A binder that settles against a set of helices has to cover exposed hydrocarbon and aromatic side chains without stranding the polar and charged groups between them. That was the problem posed by this site on the flagellar protein FliS from Thermoleophilia, where leucines, isoleucines and a tryptophan shared a surface with threonines, acids and arginines.

The target sequence: MHADPRPHVVETARPDELVLLLFGGAVRFGREAVMAFEAGDRDRGLARIARVRAILHELDDKLDRKAGTIGRHLGAIYDYLLRRLDPDSVTAEGTREVISDIETLAETWSVLVERRDAELAEA

The starting binder, a nanobody: QVQLQESGGGLVQPGGSLRLSCAASGDIIKFFFSGWYRQSPGKQRELVATILLHNIKFHVYSVKGRFTISRENAKNAWYLQMNSLKPEDTGVYYCHAILNETGSSWGQGTQVTVSS

Co-folded model of the target and the binder:
């Protein structure tokens, strides 16, 4: 299916770029899950959901969760998304909503990195 | 630095409701996260709810279904609607904003007391 994005980019990716690649992978696996669910293939859909969940756990494992940090807020988002992807109850529509949320995270992360880079360049 | 000011705290009976407001001194449309924390007596400050820049809303499981966070960019404010309040919701509530990767701001806190 789709390749795990991590192995082919690890040596050259900045940490910020790796996060975006992981978000991209989650979106792609999520879309595959939706297609499988809508085709009536729940087993395949859940296999794709397991990939999305693994990516969210990977992202979660990298966080500094101290109160007031961006990591604490991101962790709350990942916990919420993981609950919405519970294999016992997940649906195509719920997955579609999670995909939209991850796309928003990716956009927000890109804006955050761009602002930081601009601030550092001006210093 | 952006200044944040909470309002709307107070004393309420169990089952009651309160609406907390956070007013910001700057344009909040650029805030990456706008959120609420609470600190109960003898405990660490904990995240209650947060809004991401593009309206992704999250609530900690213990308050899910009872509390709703919302944000009004035009008023430079965000809110916490608290329904079905319980004694364990008692604490000081702080609004908190993440402006960029390293920049954040806290309000001074507003007391919420849920007591029969």
């Amino acid at each position: 299916m789709h390749a795990d994005p991590r192995p082919h980019v690890v040596e050259t990716a900045r940490p910020d770029e790796l996060v975006l690649l992981l978000f991209g992978g989650a979106v792609r696996f999520g879309r595959e899950a939706v297609m499988a669910f809508e085709a009536g293939d729940r087993d395949r859909g859940l296999a794709r959901i397991a990939r999305v969940r693994a990516i969210l756990h990977e992202l979660d494992d990298k966080l500094d969760r101290k109160a007031g940090t961006i990591g604490r807020h991101l962790g709350a988002i990942y916990d919420y998304l993981l609950r919405r992807l519970d294999p016992d109850s997940v649906t195509a529509e719920g997955t579609r909503e999670v995909i939209s949320d991850i796309e928003t995270l990716a956009e927000t992360w890109s804006v955050l990195v761009e602002r930081r880079d601009a601030e550092l360049a001006e210093a | 630095q952006v200044q944040l000011q909470e309002s709307g705290g107070g004393l309420v009976q169990p089952g009651g409701s309160l609406r907390l407001s956070c007013a910001a001194s700057g344009d909040i449309i650029k805030f990456f996260f706008s959120g609420w924390y609470r600190q109960s007596p003898g405990k660490q400050r904990e995240l209650v709810a947060t809004i991401l820049l593009h309206n992704i809303k999250f609530h900690v499981y213990s308050v899910k279904g009872r509390f709703t966070i919302s944000r009004e960019n035009a008023k430079n404010a965000w809110y916490l609607q608290m329904n079905s309040l319980k004694p364990e919701d008692t604490g000081v509530y702080y609004c908190h904003a993440i402006l960029n990767e390293t920049g954040s701001s806290w309000g001074q806190g507003t007391q919420v007391t849920v007591s029969s």

Residues were numbered sequentially along each chain, not by an antibody scheme. Nothing here was measured: the structures were predicted, and every statement about binding was inferred from them. A script made each variant from the best design so far, the incumbent.

The first variant, F33W, was expected to reduce affinity sharply. In the binder's CDR1 loop, Phe33 had rested against the target's Ile70, His73, Leu74 and Ile77. With tryptophan the binder could not be placed reliably, perhaps because the larger ring did not fit among them.

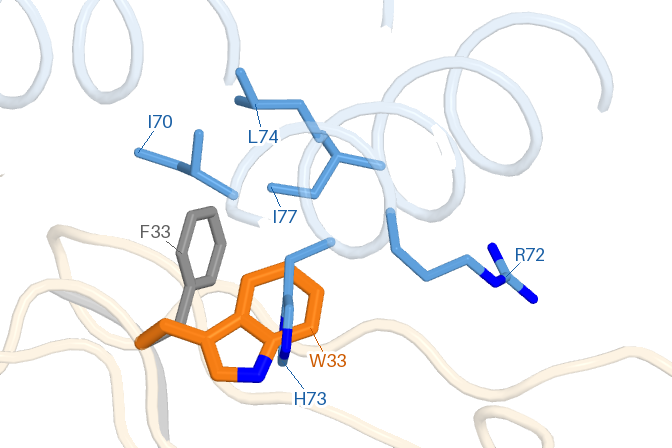
F33W laid onto the earlier pose near target Ile70, His73, Leu74 and Ile77, with the old side chain gray, the new one orange and target residues blue. Here and below, any dashes link polar atoms that lie close in one sampled model; the discussion ignores those that don't recur across predictions.

Pairing F32Y with F33Y brought a large predicted loss. The binder's Phe32 had covered target Thr108, Val111, Leu112 and Arg115, and the variant had no dependable pose. Burying a hydroxyl without a partner is costly, but either tyrosine could have been responsible.

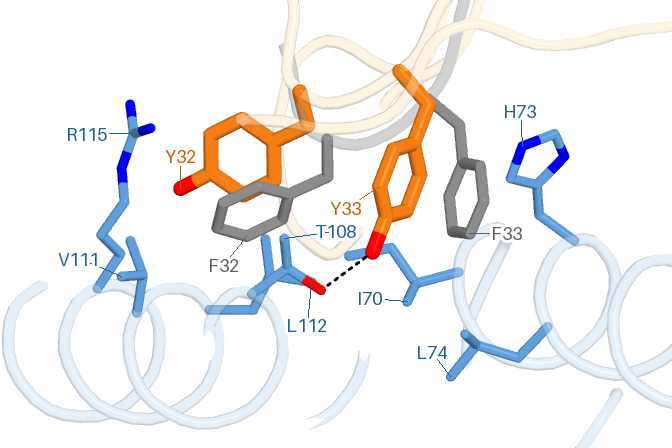
F33Y and F32Y beside target Ile70, His73, Leu112 and Arg115.

In CDR2, L52N and L53I together were expected to reduce affinity greatly. Binder Leu52 had leaned on target Leu105 and Thr108, while its neighbor Leu53 only grazed that threonine. No convincing complex emerged. Putting a polar amide at 52 seemed the likelier cause, though the edits were not separated.

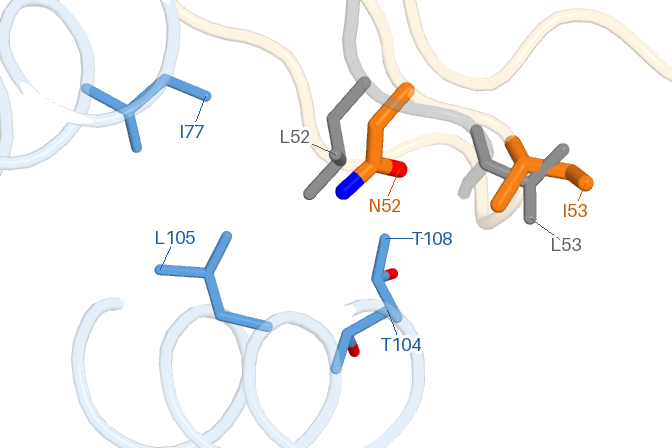
L52N and L53I near target Ile77, Thr104, Leu105 and Thr108.

F32A with F58Y produced a steep predicted loss. One edit removed the CDR1 ring lying over target Val111 and Leu112, and the other added a hydroxyl to a CDR2 ring that met target Ile77 and Tyr80. The binder's placement became uncertain, leaving no contacts by which to divide the blame.

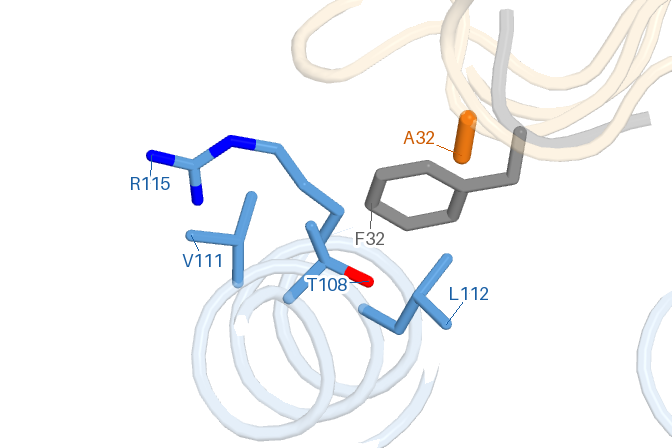
F32A facing target Thr108, Val111, Leu112 and Arg115.

S104T, in CDR3, was expected to reduce affinity severely. The binder's Ser104 had only brushed target Gly68, yet one added methyl group left no trustworthy pose. The contacts did not explain so large an effect.

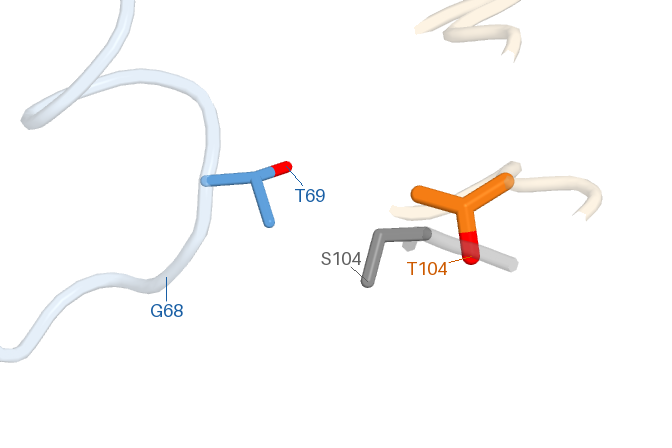
S104T next to target Gly68 and Thr69.

Combining I56H and E101F gave a large predicted gain, and this variant became the incumbent. Binder Ile56 had simply touched target Thr104, whereas histidine lay against Ser100 and Thr104 and hydrogen-bonded to the target's Asp101 and Thr104. In CDR3, binder Glu101 had contacted target Leu112 and formed a salt bridge with Arg116. Phenylalanine gave up the charge pair but spread across the target's Trp109, Leu112, Val113 and Arg116.

Both edits plausibly suited their surroundings, a polar ring among polar groups and a nonpolar ring on a largely hydrophobic patch, so neither could be credited alone. Elsewhere, binder Phe33 traded target Leu74 for Leu105 and Thr108, and binder Tyr37 let go of target Ala67 and Gly68.

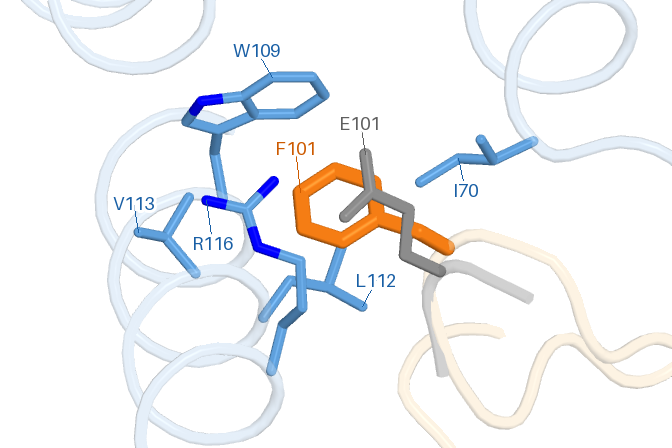
E101F among target Trp109, Leu112, Val113 and Arg116.

F33W was tried on the new incumbent and again meant a heavy predicted loss. The phenylalanine had by now been nested among target Ile70, His73, Ile77, Leu105 and Thr108. Tryptophan once more left the binding mode unresolved, strengthening the inference that space there was limited.

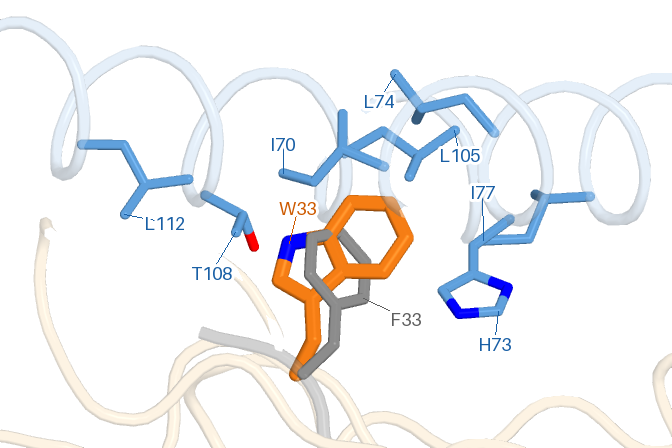
F33W among target Ile70, His73, Ile77, Leu105 and Thr108.

The single edit F58M was expected to reduce affinity by a wide margin. Binder Phe58 had lain against target Ile77, Tyr80 and Asp101, and methionine yielded no credible arrangement. Being nonpolar was apparently not enough, and the flexible chain may have been a poor match in shape.

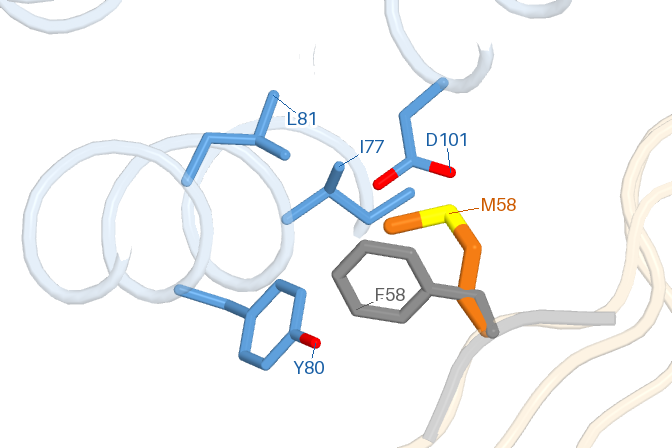
F58M laid onto the earlier pose near target Ile77, Tyr80, Leu81 and Asp101.

H56Y together with S104E led to a large predicted loss. The binder shifted, and its Tyr56 lay against target Tyr80 without the histidine's hydrogen bonds to target Asp101 and Thr104. Binder Glu104 bonded to target Thr69, replacing the bond that serine had by then made to the backbone of Gly68. The binder's Phe32 and Phe33 also lost some packing. Losing the histidine's polar partners was a plausible cause, though not an isolated one.

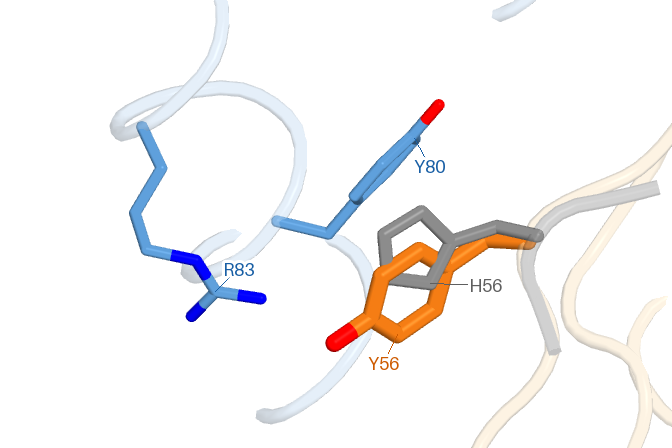
H56Y near target Tyr80 and Arg83, with the old binder laid onto the new pose.

S104D was expected to enhance affinity, and it was carried forward. The aspartate rested on target Thr69 instead of hydrogen-bonding to the Gly68 backbone. Binder Phe58 gained contact with target Leu81 and binder His96 with target His73, while binder Thr50 lost its hydrogen bond to His73. No salt bridge appeared, so the benefit may have come from small adjustments across the interface.

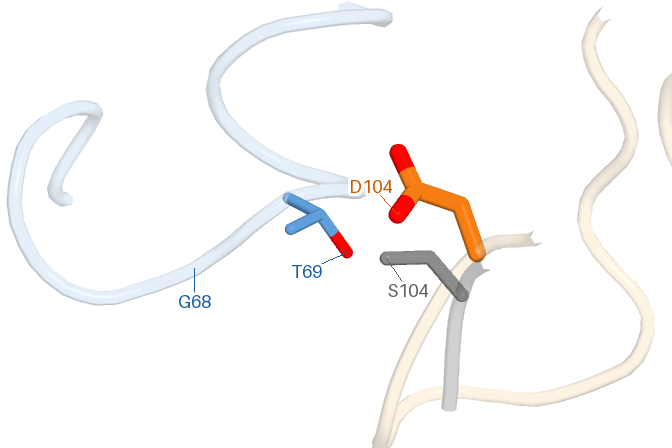
S104D beside target Gly68 and Thr69.

F32A with H54N left predicted affinity essentially unchanged, and the incumbent stayed. Alanine kept only target Leu112 from the ring's former contacts, while asparagine preserved the hydrogen bond from binder position 54 to target Glu107. The backbone of binder Leu99 picked up a bond to target Arg115, which may have offset the lost packing. The ring at 32 looked dispensable in this setting.

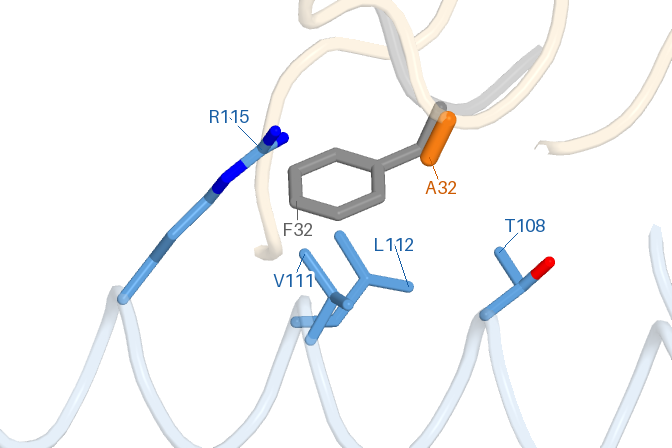
F32A opposite target Thr108, Val111, Leu112 and Arg115.

A large predicted loss followed L52I. Binder Leu52 had been seated on target Thr104 and Leu105, and its isomer gave no reliable pose. Isoleucine is similarly hydrophobic but branches closer to the backbone, which suggested that shape mattered here.

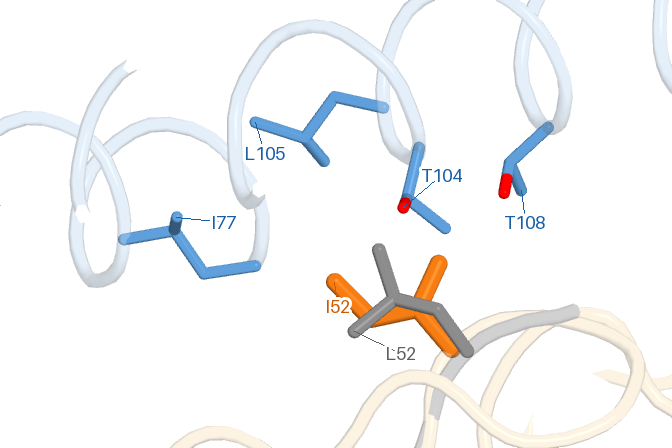
L52I laid onto the earlier pose near target Ile77, Thr104, Leu105 and Thr108.

The variant carrying F32W and F101L was expected to reduce affinity. Binder Trp32 reached target Leu74 and Trp109, kept Leu112 and hydrogen-bonded to Thr108, but left Val111 and Arg115. Binder Leu101 retained the phenylalanine's partners except target Ile70. Meanwhile, binder Phe33 lost target Thr108, and CDR2 lost its hold on target Glu107. The bulky tryptophan may have disturbed its neighbors, although the smaller leucine could also have contributed.

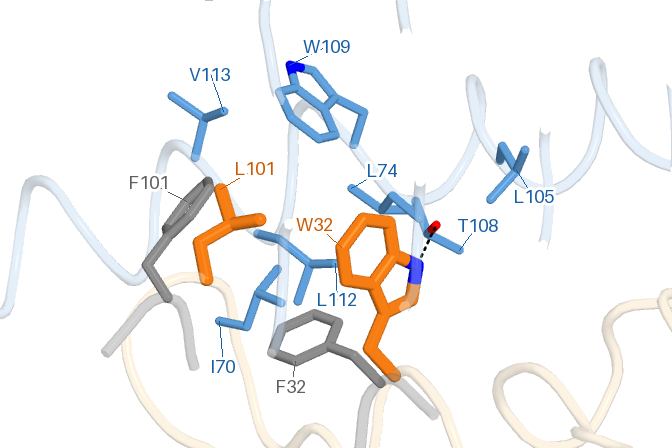
F101L and F32W among target Ile70, Leu74, Thr108, Trp109 and Leu112.

F32A with F58I delivered a predicted gain, making this variant the incumbent. Binder Ala32 again touched only target Leu112, and binder Ile58 kept target Tyr80 and Asp101 while releasing Ile77 and Leu81. Target His73 gained packing from binder Leu47 and recovered its hydrogen bond with binder Thr50, and the binder's Leu99 backbone bonded to target Arg115. Smaller side chains may have let the surrounding residues settle better. The earlier neutral pairing of F32A hinted at a role for isoleucine, but neither edit was tested alone.

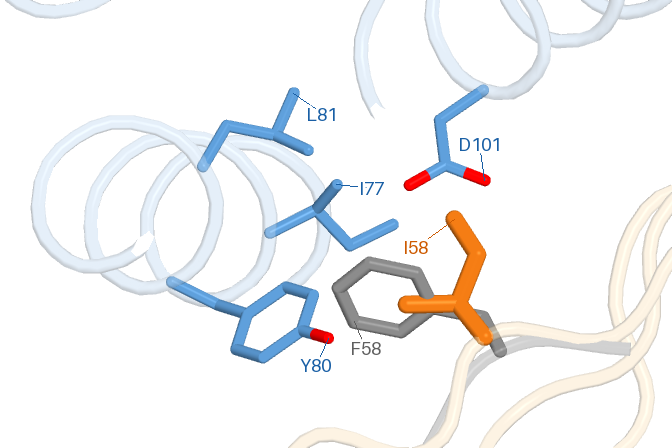
F58I beside target Ile77, Tyr80, Leu81 and Asp101.

L53V and L99Y made no appreciable difference to predicted affinity and were not kept. Binder Val53 exchanged target Val111 for Glu107 and added a backbone hydrogen bond to target Thr108. Binder Tyr99 kept the backbone bond to target Arg115 and also lay against it, while binder Leu47 lost target His73. These changes appeared to cancel out.

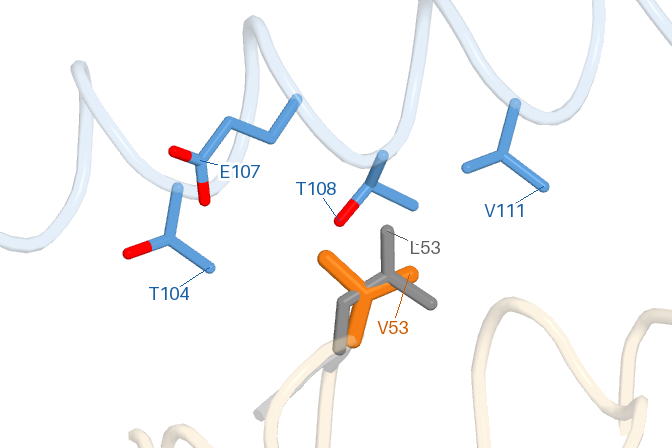
L53V near target Thr104, Glu107, Thr108 and Val111.

F31D, in CDR1, was expected to reduce affinity. Binder Phe31 had made no consistent contact with the target, and aspartate formed a salt bridge with target Arg115. However, the backbone bond from binder Lys30 to that arginine disappeared, as did the contact between binder Ala32 and target Leu112. The new charge pair, even with extra packing by binder Phe33, apparently did not repay the disturbance.

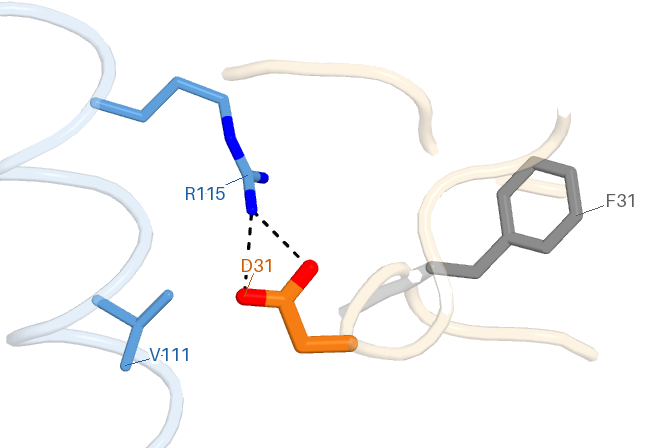
F31D next to target Val111 and Arg115.

The best design overall carried F32A, I56H, F58I, E101F and S104D, which together amounted to a large predicted gain over the start, with a confidently modelled interface.

Its sequence: QVQLQESGGGLVQPGGSLRLSCAASGDIIKFAFSGWYRQSPGKQRELVATILLHNHKIHVYSVKGRFTISRENAKNAWYLQMNSLKPEDTGVYYCHAILNFTGDSWGQGTQVTVSS

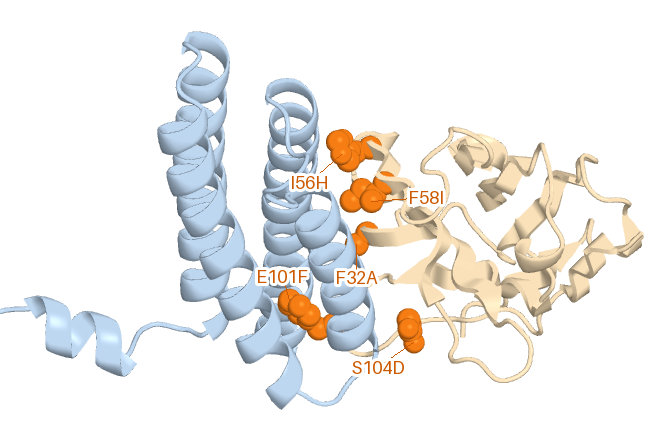
The whole final complex, with the target pale blue, the binder pale orange and the side chains that differ from the start as orange spheres.

The predictions favored a binder with closely fitted nonpolar side chains at its center: Phe33 against target His73, Ile77, Leu105 and Thr108, and Leu52 against target Thor104 and Leu105. They also favored, as a pair, a hydrogen-bonding histidine at binder position 56 for target Asp101 and Thr104, and a phenylalanine at binder position 101 for the patch around target Trp109 and Leu112. Aspartate was preferred at binder position 104, and alanine at 32 did well alongside isoleucine at 58. Around these, the binder's Tyr37 and Thr50 hydrogen-bonded to target His73, and its backbone held target Arg115.

The predictions argued against tryptophan at binder position 33, isoleucine at 52, methionine at 58 and threonine at 104, however conservative those edits looked. With less certainty, since the edits came in pairs, they disfavored added polarity at 33 or 52 and tyrosine at 56. They also gave no reward for a salt bridge from position 31 that came at the expense of existing contacts.